# Shaping a nanobody against an actinomycete N-acetyltransferase

A loop histidine stood out at this site on an N-acetyltransferase from Actinomycetes: the starting nanobody's framework, CDR2 and CDR3 all converged on it. Aromatic and acidic side chains lay nearby. Nothing was tested at the bench, so every structure and binding effect here is a prediction.

Target: MCADPAGADLSVVGEVEALPVEIEPADFVPADFVPADFVVPGPPTFVFGGVTMRLAPLGPAHCESDLAAWTTSIEHIRSTPGFPWHGWPPADGTFTVAENLADMRMHAEHFFTRVGFTWTVLVDGEDASWRVVGCVYVYPDADPEYDAYVRTWVTGEYGALDVQLREAVVDWLAREWPFRAGRYDSSD

Starting nanobody: QVKLEESGGGLVQAGRSLRLSCAASEHTFSRLTLGWFRQAPGKERESVAVIFASSGSTSYADSVKGRFTISRDNAKKTLYLQMNSLKPEDTAVYYCAASLAPHVPELSWGQGTQVTVSS

Numbering runs sequentially along each chain and follows no antibody scheme. Each mutant was made from the best design so far and compared with it.

## S55F and S59V

Binding-wise, the S55F/S59V mutant was predicted to be greatly impaired, and it was dropped. In CDR2, F55 extended the serine's contact with target E99 to A98 and A102, while V59 met target G87. However, the binder's S54 lost its hydrogen bond to target D103 and its contact with M106. The added bulk may have unseated that neighbour, though neither change was tested alone.

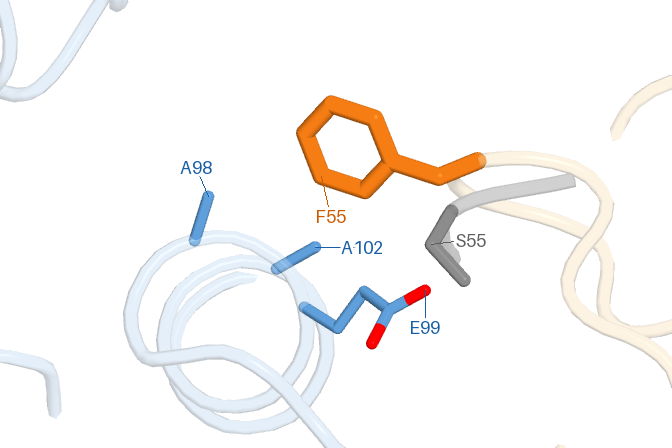
S55F beside target A98, E99 and A102, with the old side chain gray, the new one orange and target residues blue. Only one of the repeated predictions is pictured each time, with dashes for its possible hydrogen bonds; only those that persist from model to model count as bonds in the text.

## R31N and L100Y

With R31N and L100Y, the binder was expected to bind far less readily. In CDR1, R31 had formed a salt bridge with target E109; in CDR3, L100 had rested against target F28, Y139 and P140. Asparagine gives up the charge and tyrosine needs more room, but no reliable pose emerged to show which mattered.

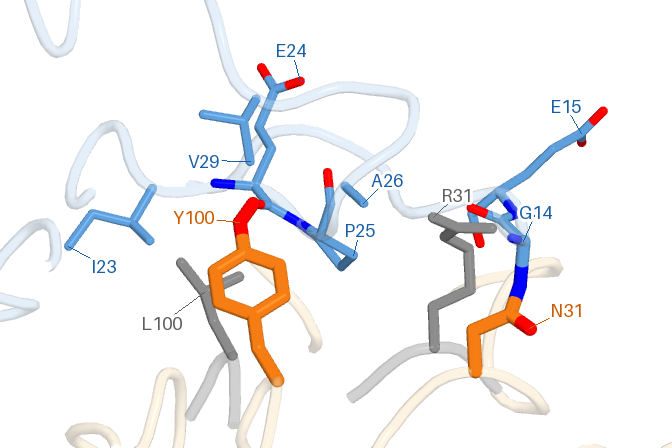
L100Y and R31N, with target residues including I23, E24, P25 and V29.

## F52Y and V104I

For F52Y with V104I, modelled binding improved, and both changes were carried forward. In CDR2, Y52 preserved the phenylalanine's contact with target F95. In CDR3, I104 kept the backbone hydrogen bond to target W85 and the contact with Y139, and also reached Y137. An extra carbon plausibly suited this aromatic surface, but the credit belongs to the pair.

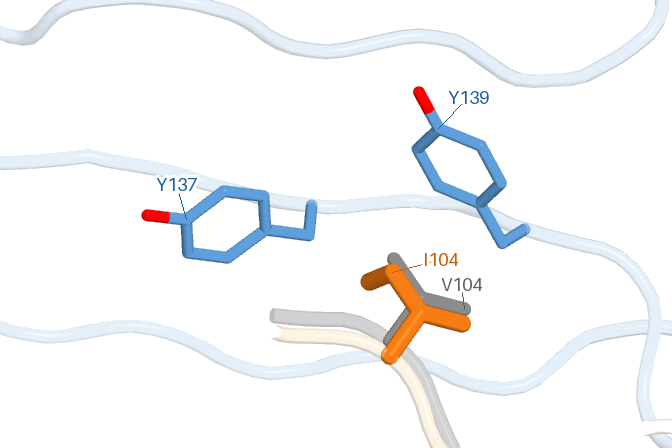
V104I beside target Y137 and Y139.

## L100Y and P102Y

The L100Y/P102Y mutant was severely impaired in predicted binding. These CDR3 changes replaced the leucine against target F28, Y139 and P140 and a proline against target M106. No trustworthy pose was found. Both mutants containing L100Y fared badly, which casts suspicion on it without isolating it.

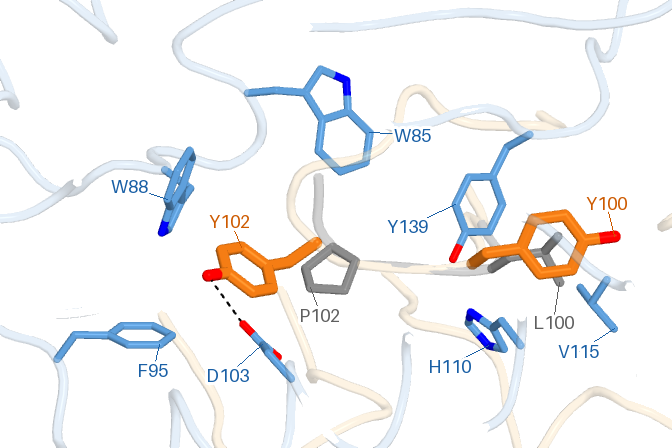
L100Y and P102Y, with target residues including W85, W88, H110 and Y139.

## P105Y

Carrying P105Y, the binder was expected to bind about as before, and the proline stayed. This CDR3 residue had lain against target Y149 and R151, whereas the tyrosine met H86 in a shifted pose. Framework residues gained contacts with target W85, but the binder's S47 lost its hydrogen bond to H86. Gains and losses apparently cancelled.

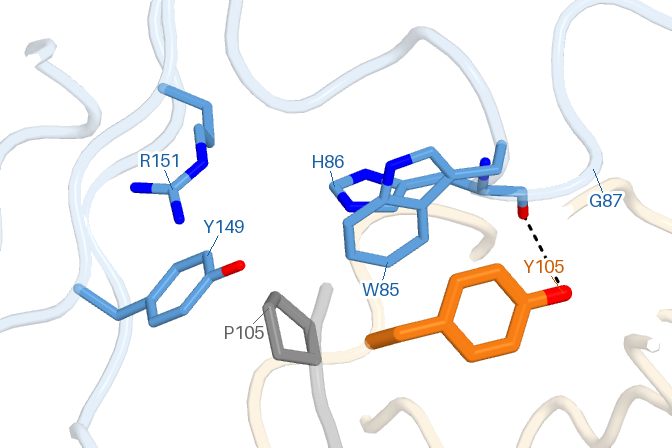
P105Y with target W85, H86, G87, Y149 and R151.

## H103R

With H103R, computed binding improved, making this the best design so far. The CDR3 histidine had touched target W88 and Y137. Arginine kept both, added H107, formed salt bridges with target D66 and D103, and hydrogen-bonded to target N100 and Y137. Its long stem and polar tip seem suited to a pocket combining rings and acids. The pose also shifted, bringing the binder's Y52 into a hydrogen bond with the backbone of target G87.

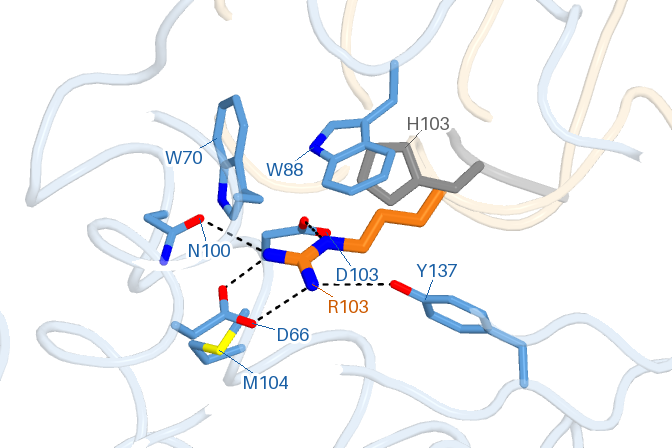
H103R among target D66, W70, W88, N100, D103, M104 and Y137.

## R103Q

In predicted binding, the R103Q mutant was essentially unchanged, so arginine was retained. Glutamine lost the salt bridges but, in a shifted pose, still lay against target W88 and Y137 and hydrogen-bonded to target D103 and H107. A flexible polar side chain could apparently serve here without a positive charge.

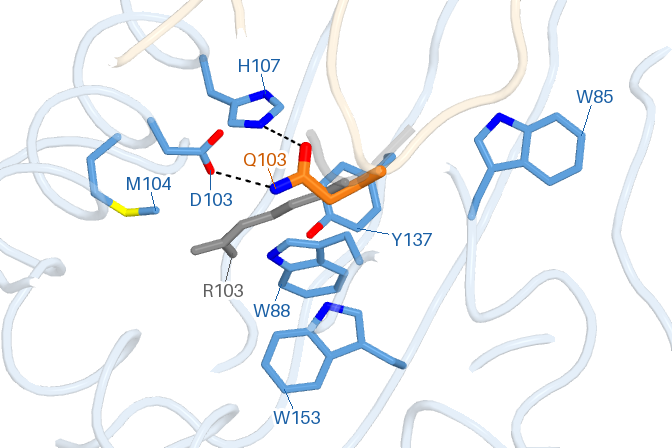
R103Q with target residues including W88, D103, H107 and Y137.

## S54H

Given S54H, the binder was predicted to bind less readily. The small CDR2 serine had nestled against target A102, D103 and M106, while histidine touched only M106. The ring was probably too large to sit so close to the helix.

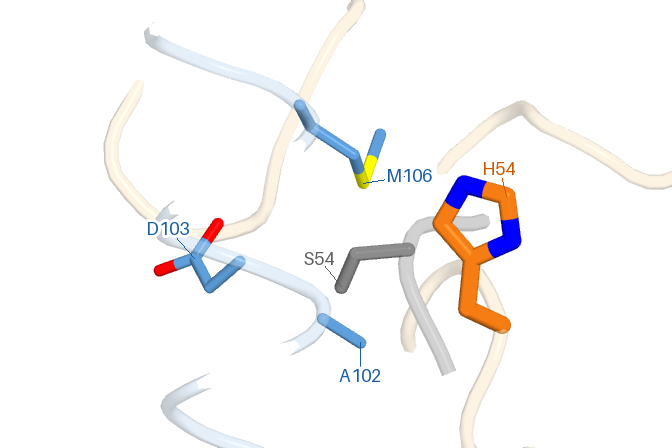
S54H beside target A102, D103 and M106.

## A53P

For A53P, modelled binding deteriorated sharply. The alanine had rested on target M106, which proline only grazed, and the binder's adjacent S54 lost its packing against target A102, D103 and M106. Proline restricts the backbone and may have bent CDR2 away from the helix.

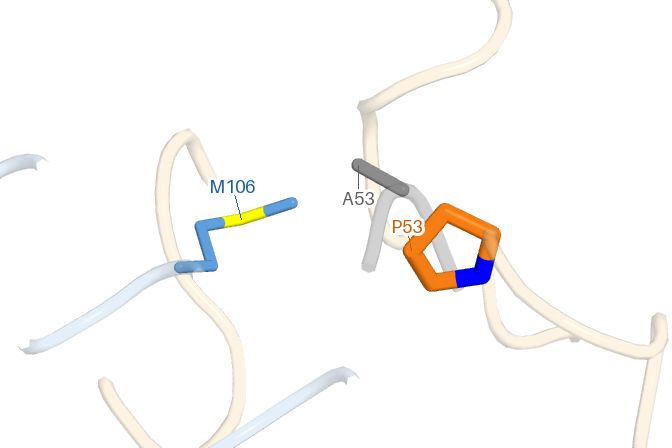
A53P beside target M106.

## Y52S

The Y52S mutant showed impaired binding in the prediction. Tyrosine had covered target G87 and F95 and hydrogen-bonded to the G87 backbone; serine made no lasting contact. The binder's S57 also lost its hydrogen bond to target E99. A hydroxyl without the ring's reach and surface appeared insufficient.

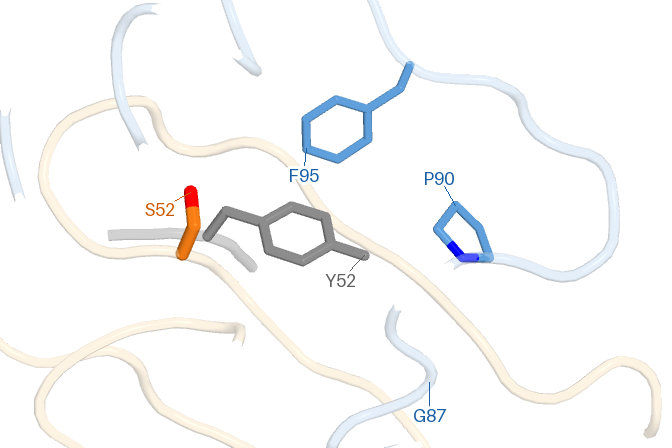
Y52S with target G87, P90 and F95.

## R103F and E106K

With R103F and E106K, the binder was expected to bind less readily. In a shifted pose, F103 touched target H86, Y137 and R151 but offered none of arginine's salt bridges or side-chain hydrogen bonds. The binder's position 106, also in CDR3, only brushed the target with either charge. The lost polar contacts are a plausible cause, although this pair could not establish that.

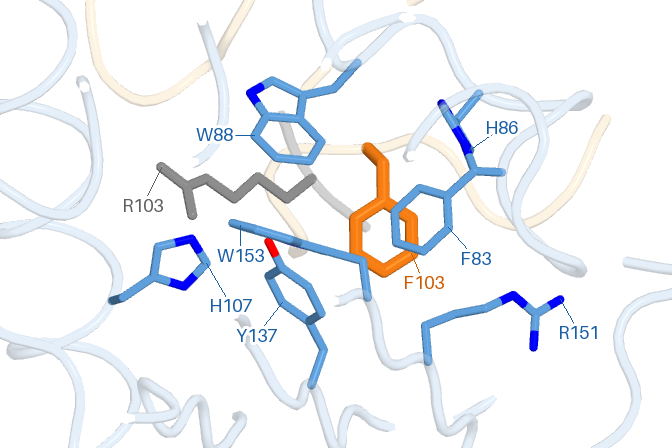
R103F with target residues including H86, W88, Y137 and R151.

## Y52N and I104G

For Y52N with I104G, computed binding declined. N52 found a hydrogen bond to target D103 but gave up G87 and F95. G104 abandoned the isoleucine's packing against target H107, Y137 and Y139, and the pose moved. Both changes removed nonpolar surface, so either could have contributed.

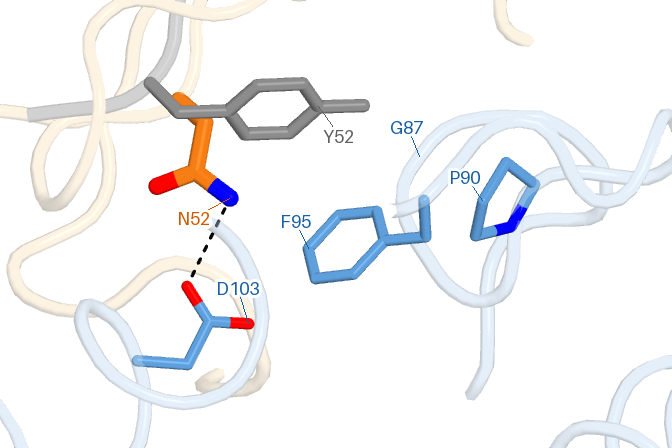
Y52N with target G87, P90, F95 and D103.

## R103W and E106M

Binding-wise, the R103W/E106M mutant was predicted to be badly impaired. Tryptophan packed broadly against target W85, W88, D103, M106, H107 and Y137, but the salt bridges vanished, and the binder's M106 stayed as peripheral as the glutamate. The shifted pose also broke the hydrogen bond from binder Y52 to target G87 and brought binder E26 near the like-charged target D27. Broad packing apparently could not offset these costs.

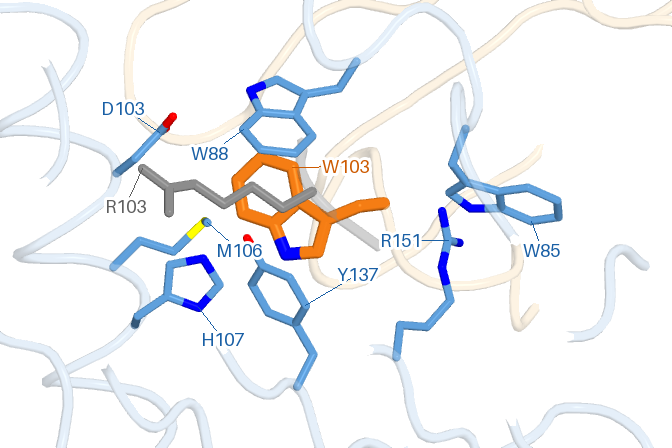
R103W among target W85, W88, D103, M106, H107, Y137 and R151.

## R103F

With R103F alone, the binder was expected to bind far less readily. No dependable pose remained, so there were no new contacts to interpret. Phenylalanine cannot replace arginine's polar bonds, and since glutamine was tolerated, lost hydrogen bonding or awkward shape seems a likelier cause than lost charge. The contacts did not explain why the version with E106K suffered less.

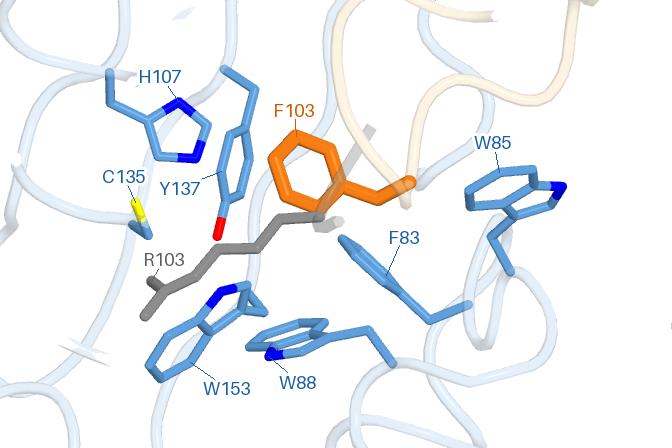
R103F with target residues including W85, W88, H107 and Y137.

## A101L

For A101L, modelled binding remained about the same, and alanine was kept. In CDR3, leucine turned glancing contacts with target M106, H107 and H110 into real packing, while the binder's L100 lost target V115. There was room for a larger side chain, but no evident reward.

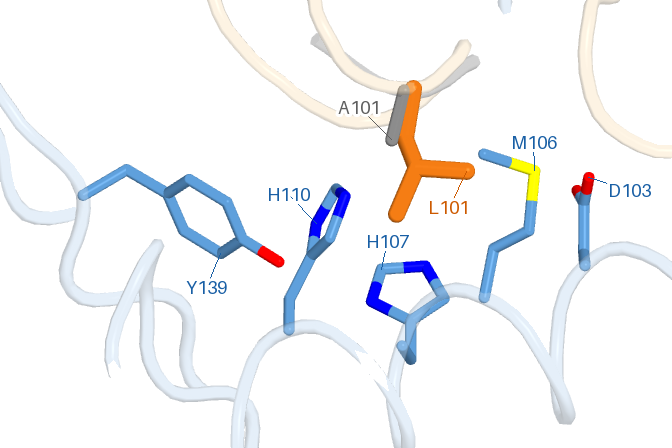
A101L with target D103, M106, H107, H110 and Y139.

## S59H

The S59H mutant was improved in predicted binding and was carried forward. The CDR2 serine had hydrogen-bonded to the backbone of target A91. Histidine instead lay against target P90, D92 and F95 and hydrogen-bonded to D92 and E99, while the binder's E106 regained a hydrogen bond to target H86. A polar ring plausibly suited this patch because it could both pack and engage the acids.

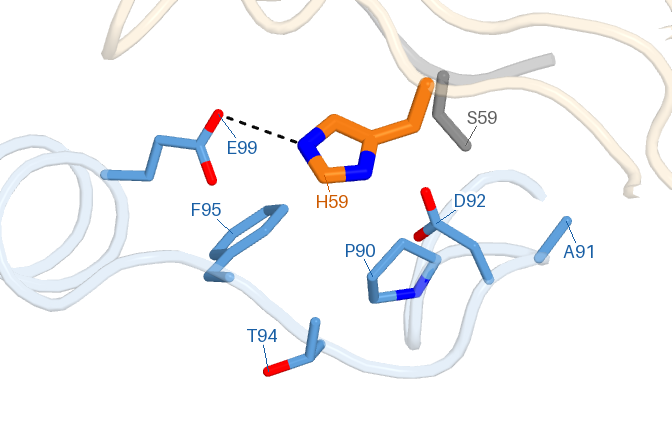
S59H among target P90, A91, D92, T94, F95 and E99.

## What this target wants from a binder

The best design overall carried F52Y, S59H, H103R and V104I. It ranked far above the start in predicted binding, with a confidently modelled interface.

Final nanobody: QVKLEESGGGLVQAGRSLRLSCAASEHTFSRLTLGWFRQAPGKERESVAVIYASSGSTHYADSVKGRFTISRDNAKKTLYLQMNSLKPEDTAVYYCAASLAPRIPELSWGQGTQVTVSS

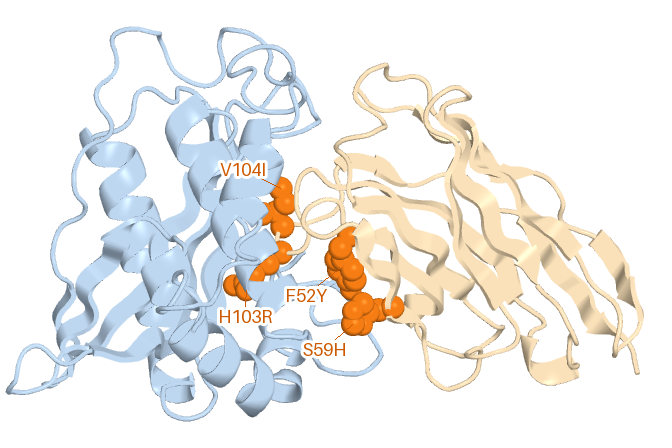
The final complex, with the target pale blue, the binder pale orange and the side chains that differ from the start as orange spheres.

In CDR3, the predictions favor a flexible polar side chain at 103, arginine or glutamine, reaching past target W88 and Y137 toward the acidic D103. They support an aliphatic residue at 104 against target Y137 and Y139, although that evidence came from paired changes. In CDR2, they favor tyrosine at 52 against target G87 and F95, histidine at 59 beside target D92 and E99, and small residues at 53 and 54 against the helix. The binder's R31 and L100, meeting target E109 and F28 respectively, seem worth preserving, as do its contacts with target H86.

The predictions argue against phenylalanine at binder position 103, proline at 53, histidine at 54 and shrinking 52. Tryptophan at 103, phenylalanine at 55 and tyrosine at 100 are suspect, though each appeared only in combination. Larger side chains at 101 and 105 brought no computed gain: added bulk seemed to pay only where its shape and polarity matched the surface it met.